# Designing a nanobody against PqqD

The target was coenzyme PQQ synthesis protein D (PqqD) from Bacillota.

Target sequence: MKYAIQPGVLLETVCDEHLLIATGEARGKVPYVKNLNETGAWFWQLFEKQLDLAQIEQQAIQTFHISAEQAHNALTAFFGKLQNDGYLIVPKE

Starting nanobody, numbered sequentially along the chain: QVQLVESGGGLVQAGGSLKVSCAASGRSVSNLDFAWFRQAPGKEREFVSGILGEFLLLYADSVKGRFTISRDNTKNTVSLQMDSLKPEDTAVYYCAATTGLPGDYDSPSEYDYWGQGTQVTVSS

The predicted pose of the binder on its target:
Amino acid sequence: MKYAIQPGVLLETVCDEHLLIATGEARGKVPYVKNLNETGAWFWQLFEKQLDLAQIEQQAIQTFHISAEQAHNALTAFFGKLQNDGYLIVPKE
Amino acid sequence: QVQLVESGGGLVQAGGSLKVSCAASGRSVSNLDFAWFRQAPGKEREFVSGILGEFLLLYADSVKGRFTISRDNTKNTVSLQMDSLKPEDTAVYYCAATTGLPGDYDSPSEYDYWGQGTQVTVSS
Repeated sequence: MKYAIQPGVLLETVCDEHLLIATGEARGKVPYVKNLNETGAWFWQLFEKQLDLAQIEQQAIQTFHISAEQAHNALTAFFGKLQNDGYLIVPKE
Repeated sequence: QVQLVESGGGLVQAGGSLKVSCAASGRSVSNLDFAWFRQAPGKEREFVSGILGEFLLLYADSVKGRFTISRDNTKNTVSLQMDSLKPEDTAVYYCAATTGLPGDYDSPSEYDYWGQGTQVTVSS
């Protein structure tokens, strides 16, 4: 599964809080501002660098010293939730 | 500042279950990464379980399959459900939290905020 950021969604950092906010076309597609903690923001920023899911999993394994199964399960759940809420999309091929 | 208060400790027989909870104040639990550590008499404090971000759930091998960490944003708590308890689980259980990225998640030095601990005693 390859995810892309919903066009118009931005990550803004204010007073040590990370907020996913909708701008432009995204405002009708995103239900509310979403707070991410430092760890959540770290994962999001890898999408901003256009890493695919496998590359992000490798970064998680290296950063947190977790198993591939742990990284896959965590990222699948996290990114699936973000897609359901409109922050990420799955582009049609 | 973040304050953490553990509760739910007690005496339980081997094979039993217990739930410990960590109430946070000063910040929403959604803005923190959490871990449970435990310390038995004469031993070093050891990692038990962690919840990083929304979905990265971590467990020490010794408790995997028996313990479940969860977060309740409405109550602003993090809980550890402990099933199939063994005498070797006897310890003081500490809740810990950080606003930073805890790369070495099983190291106590990664966490800035600590509760006072709650005693869990598992009898034979």

All structures and binding effects described here were computed, and none was measured.

## CDR2 and the target's helices

The first variant combined S30N, L56I and G103D, and its predicted affinity was lower than that of the starting design. In the binder's CDR2, L56 had rested against target F64, I66 and A74; isoleucine, which branches closer to the backbone, exchanged I66 for F43. Binder F55 reached target A74, and D103 in CDR3 gained a backbone hydrogen bond to target H65, while CDR1 position 30 stayed peripheral. These contacts did not explain the decline, and the starting design remained the running best.

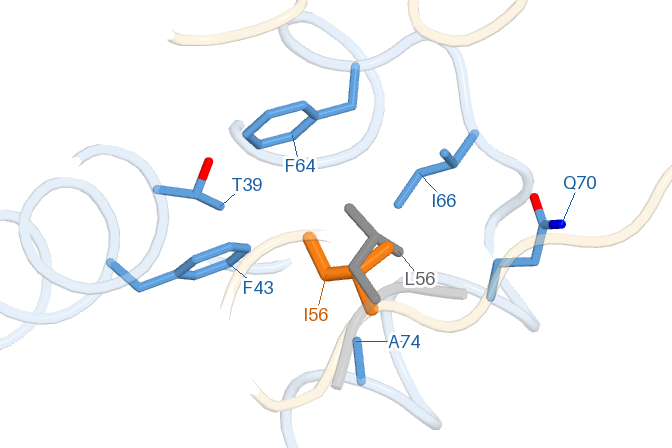
L56I near target F43, F64, I66 and A74, with the old side chain gray, the new one orange and target residues blue. Here and below, any dashes link polar atoms that lie close in one sampled model; only those that persist from model to model count as bonds in the text.

With L52Y and G53L together in CDR2, computed binding went down. Binder L52 had lain against target F64, and G53 had grazed target N37 and T39. The variant could not be placed reliably on the target. Enlarging two neighbors at once may have crowded the site.

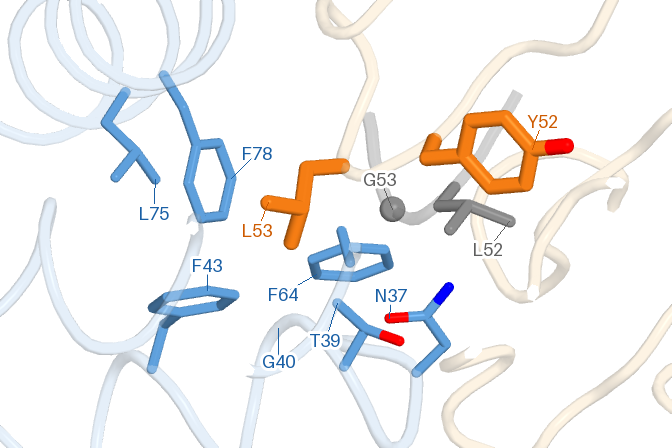
G53L and L52Y among target N37, T39, F43, F64 and F78.

The pair L52S and L58A was predicted to be severely damaging, leaving the binding orientation uncertain. Both mutations shortened CDR2 leucines, one touching target F64 and the other skirting target I66 and Q70. Lost hydrophobic surface was a plausible cause, though the two effects could not be separated.

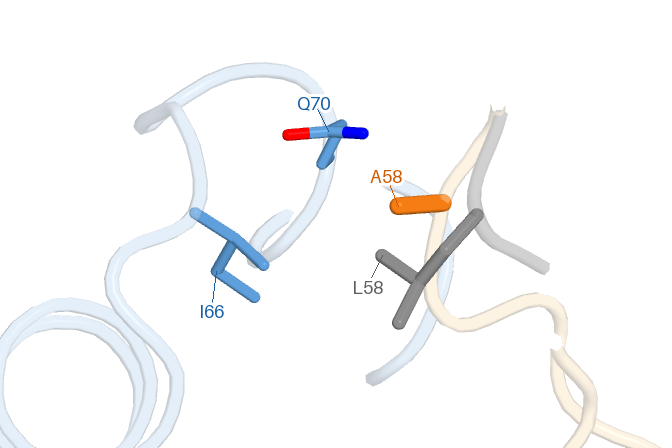
L58A near target I66 and Q70, with the variant overlaid on the earlier design's pose.

## The edges of the interface

D106K, a charge reversal in CDR3, was predicted to be advantageous and became part of the running best. Neither aspartate nor lysine made lasting contact with the target. Elsewhere, binder F55 gained target A74 and binder L56 gained target Q70. The benefit was presumably indirect, perhaps through loop shape or overall charge.

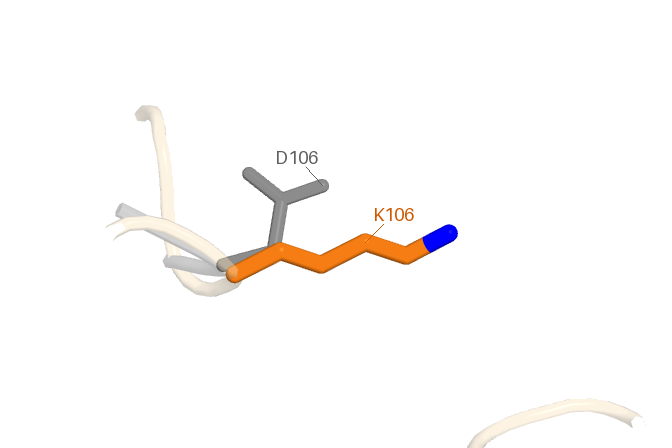
D106K, with no target residue close enough to be drawn.

When S30N was paired with G53K, computed binding went down sharply. Binder S30 had brushed target N35, L36 and N37, while G53 had sat beside target N37, T39 and G40. No dependable complex emerged. A long, charged lysine may have been hard to accommodate there, but the asparagine could also have contributed.

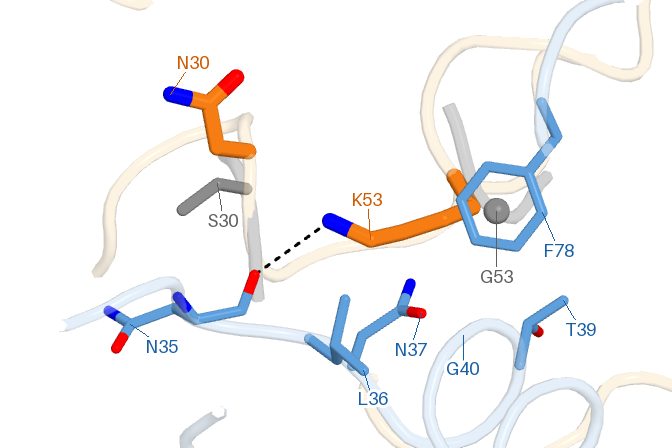
G53K and S30N near target N35, L36, N37, T39, G40 and F78.

L58K alone gave a much lower predicted affinity and no well-defined binding mode. The binder's leucine had made only glancing contact with target I66 and Q70, too little to explain so large an effect. It may have supported CDR2 or sheltered the hydrophobic interface in a way that lysine could not.

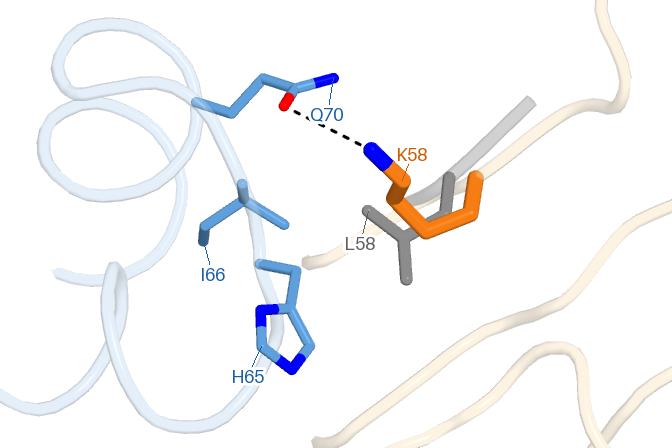
L58K beside target H65, I66 and Q70.

## CDR1 and the hydrophobic contacts

Predicted affinity was higher with N31T and F55Y, and both were carried forward. In CDR1, N31 had hydrogen-bonded to target N35, whereas T31 leaned against target E17. Its neighbor S30 gained a backbone-to-backbone hydrogen bond with target N37. Binder Y55 kept the phenylalanine's contacts with target A74, A77, F78 and K81, a largely nonpolar helical surface suited to an aromatic ring. The new contacts arose in CDR1, although neither mutation was tested alone.

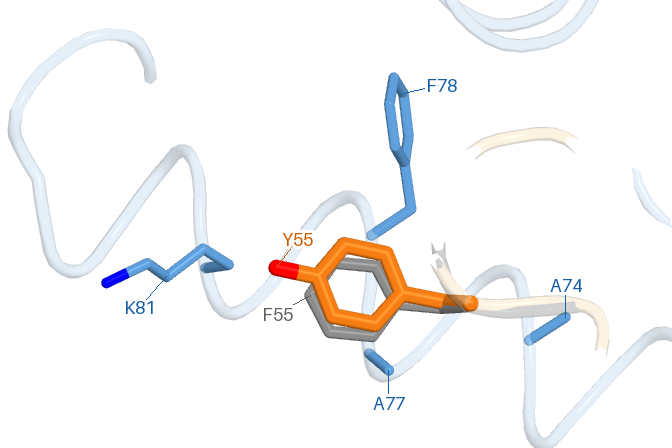
F55Y against target A74, A77, F78 and K81.

Combining D33H with Y55D was predicted to be highly damaging, and the position of the binder became uncertain. D33 in CDR1 had hydrogen-bonded to target N37 and T39, and binder Y55 had covered the helix from target A74 to K81. Replacing that ring with a small, charged group probably left the nonpolar surface poorly covered, though this variant could not apportion the loss.

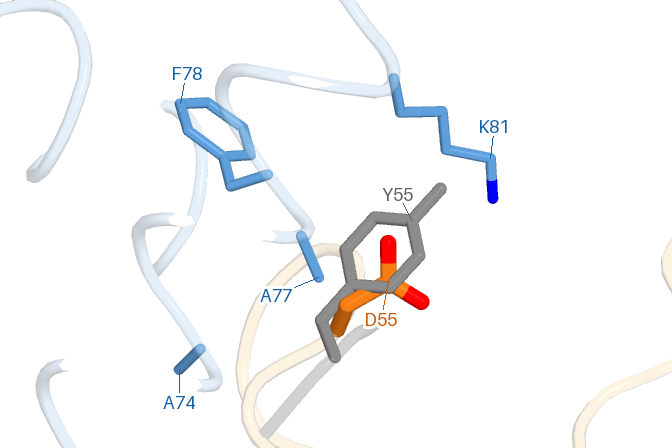
Y55D facing target A74, A77, F78 and K81.

L32A and L101V together drove computed binding far down. Binder A32 retained the hydrogen bond to target N37, which required only its backbone. In CDR3, L101 had touched target E38, T39, W42 and F64, but the shorter valine no longer reached T39 or W42. The bond from binder S30 to target N37 and the contact from binder L56 to target Q70 also disappeared. Leucine's reach appeared to matter at position 101, although L32A might have unsettled CDR1 as well.

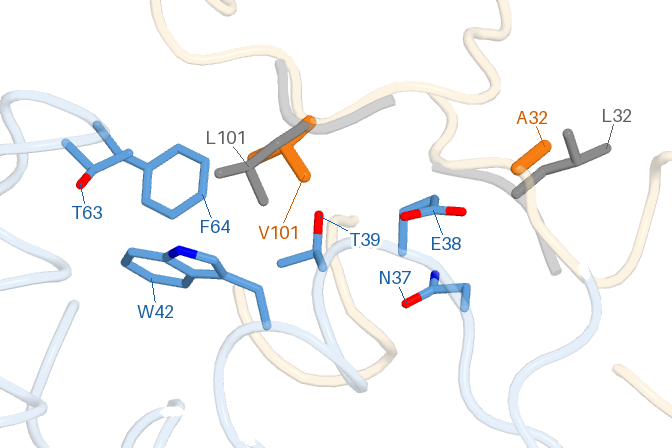
L101V and L32A near target N37, E38, T39, W42 and F64.

A variant carrying L52I, E54L and L58I in CDR2 had a far lower predicted affinity and could not be positioned with confidence. Binder L52 had contacted target F64, E54 had lain at the fringe of target K34 and N37, and L58 had been near target I66 and Q70. The isoleucines preserved hydrophobicity, so altered shape or the loss of the glutamate may have been responsible.

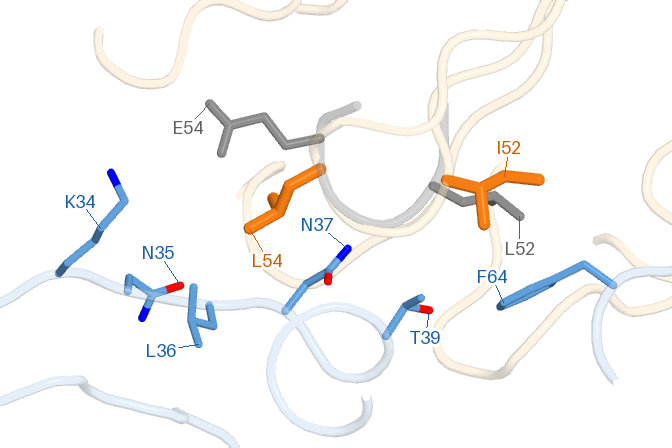
L52I and E54L near target K34, N35, N37, T39 and F64.

## The loops around target F64

With L32T and G103F, predicted affinity was lower. Binder G103 had only skimmed target T63, F64 and H65; phenylalanine settled against W42, T63 and F64, and binder Y105 gained target I66. However, binder L56 and L101 both lost target F64, and the backbone hydrogen bonds from binder positions 30 and 32 to target N37 vanished. The new ring may have displaced existing contacts, while the threonine may have disturbed CDR1.

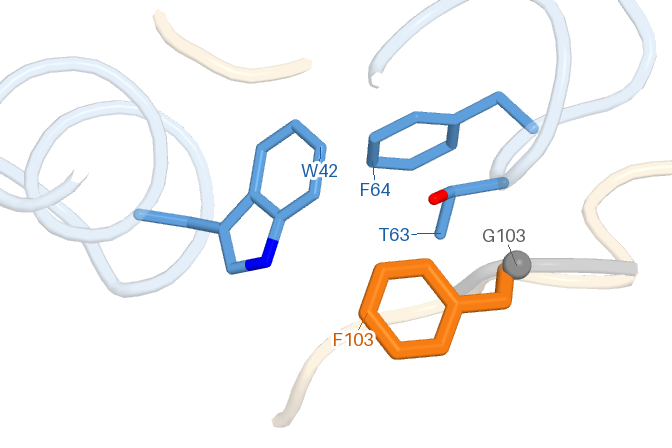
G103F against target W42, T63 and F64.

L57P was predicted to be damaging. This CDR2 leucine had no persistent target contact, and proline merely approached target Q70. Its neighbors suffered: binder Y55 lost target A74, and L56 lost target F64. Proline restricts the backbone and probably bent the loop away from its preferred fit.

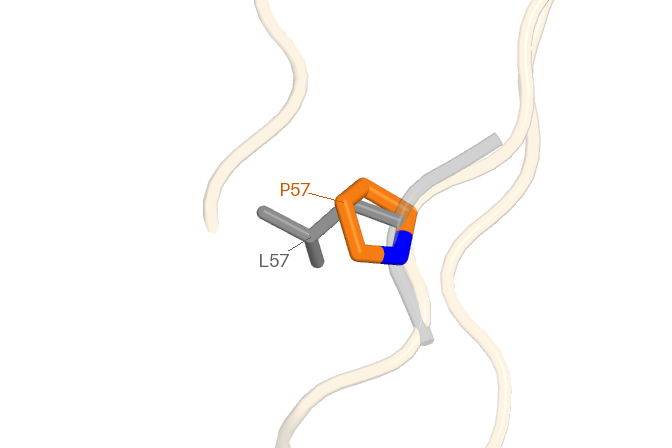
L57P, with no target residue near enough to be shown.

Computed binding went down steeply when L101V was joined by P102M, and no reliable arrangement of the complex was found. Binder L101 had spanned target E38, T39, W42 and F64, with P102 lightly touching T39 and F64. Valine again shortened that side chain, and removing proline may have loosened CDR3.

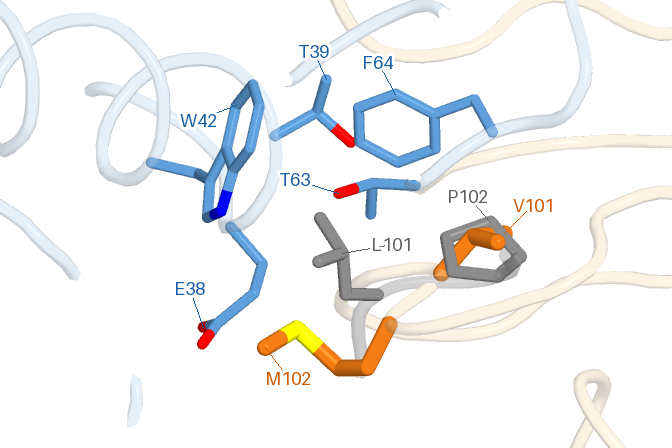
L101V and P102M near target E38, T39, W42, T63 and F64.

## Around target N37, E38 and T39

The combination of G53T, Y55F and G103R was predicted to be advantageous and became the running best. Where binder G53 had made only faint contacts, threonine nestled against target T39, F43 and F78, suggesting room for a compact side chain, though perhaps not for leucine or lysine. The restored binder F55 kept the same helical contacts, and R103 lay against target T63. Binder D33 drew against target N37 and hydrogen-bonded to the E38 backbone, and the backbone of binder L52 bonded to target N37. Binder L56 lost target I66. No single mutation could be credited.

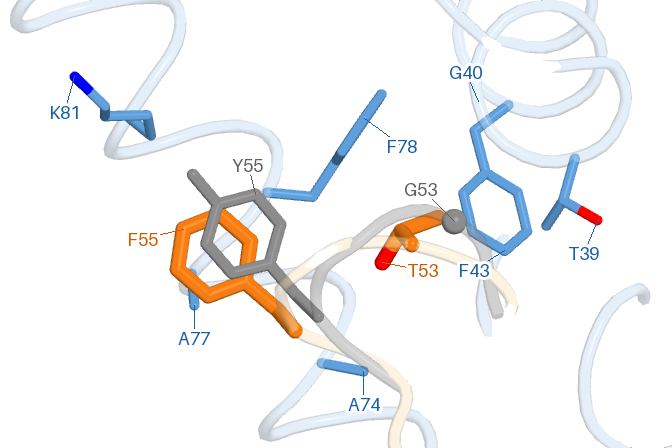
Y55F and G53T near target T39, F43, A74, A77, F78 and K81.

S30V with G100D was predicted to be tolerated, leaving computed binding about the same, and neither was kept. Binder V30 added contact with target N35 and preserved the backbone bond to target N37. In CDR3, aspartate made only marginal contact with target E38, as glycine had.

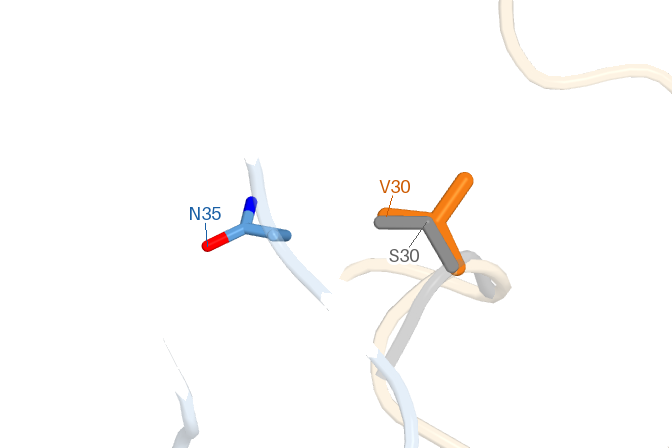
S30V beside target N35.

With D33H and T99V, computed binding went up, and both entered the running best. Binder D33 had hydrogen-bonded to target N37, T39 and the E38 backbone. Histidine instead rested against N37 and E38 and bonded to both the side chain and backbone of T39. In CDR3, V99 pressed against target D16, which threonine had only grazed. Binder L56 regained target I66 but lost F64, and binder L52 and L101 lost target T39. Removing a negative charge beside target E38 may have helped. Histidine's success in this setting also pointed to Y55D as the likelier cause of the earlier loss.

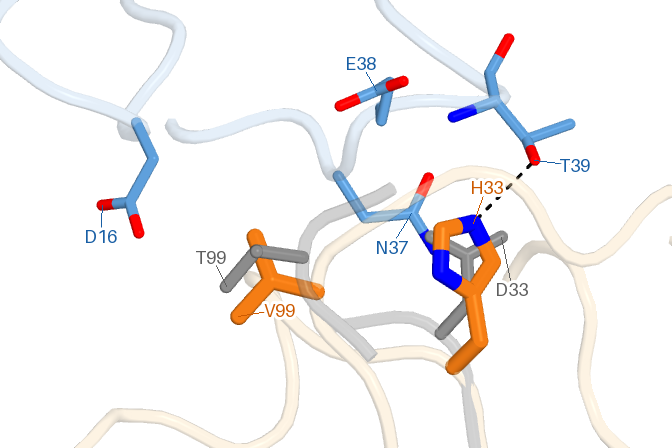
D33H and T99V near target D16, N37, E38 and T39.

## What the target wants from a binder

This last variant was the overall best, with a confidently modelled interface and a predicted affinity far higher than at the start. It carried N31T, D33H, G53T, T99V, G103R and D106K.

Final nanobody: QVQLVESGGGLVQAGGSLKVSCAASGRSVSTLHFAWFRQAPGKEREFVSGILTEFLLLYADSVKGRFTISRDNTKNTVSLQMDSLKPEDTAVYYCAATVGLPRDYKSPSEYDYWGQGTQVTVSS

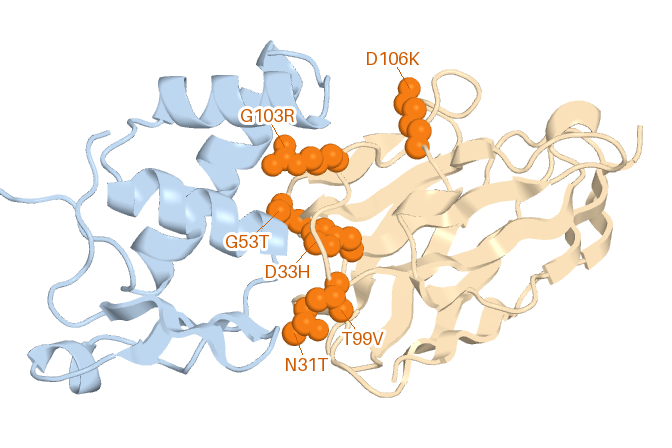
The final complex, with the target pale blue, the binder pale orange and side chains that differ from the start as orange spheres.

The predictions favored a hydrophobic center. An aromatic residue at binder position 55 covered target A74, A77, F78 and K81. Binder L101 reached target W42 and F64, L52 and Y105 also met F64, and L56 covered I66 and A74. A compact threonine at binder position 53 fitted against target T39 and F43.

Beside this center, the predictions favored polar contacts with the target stretch from N35 to T39. The backbones of binder S30, L32 and L52 hydrogen-bonded to target N37, and H33 bonded to T39, with T31 resting on N35. At the edges, binder R27 formed a salt bridge with target D16, V99 touched the same residue, and R103 met target T63. Lysine was preferred to aspartate at binder position 106 despite making no steady contact.

In isolation, lysine at binder position 58 and proline at 57 each lowered predicted affinity, so even residues with little target contact needed care. Evidence from combined mutations also argued against replacing L52, shortening L101, placing a large side chain at 53 or putting aspartate at 55.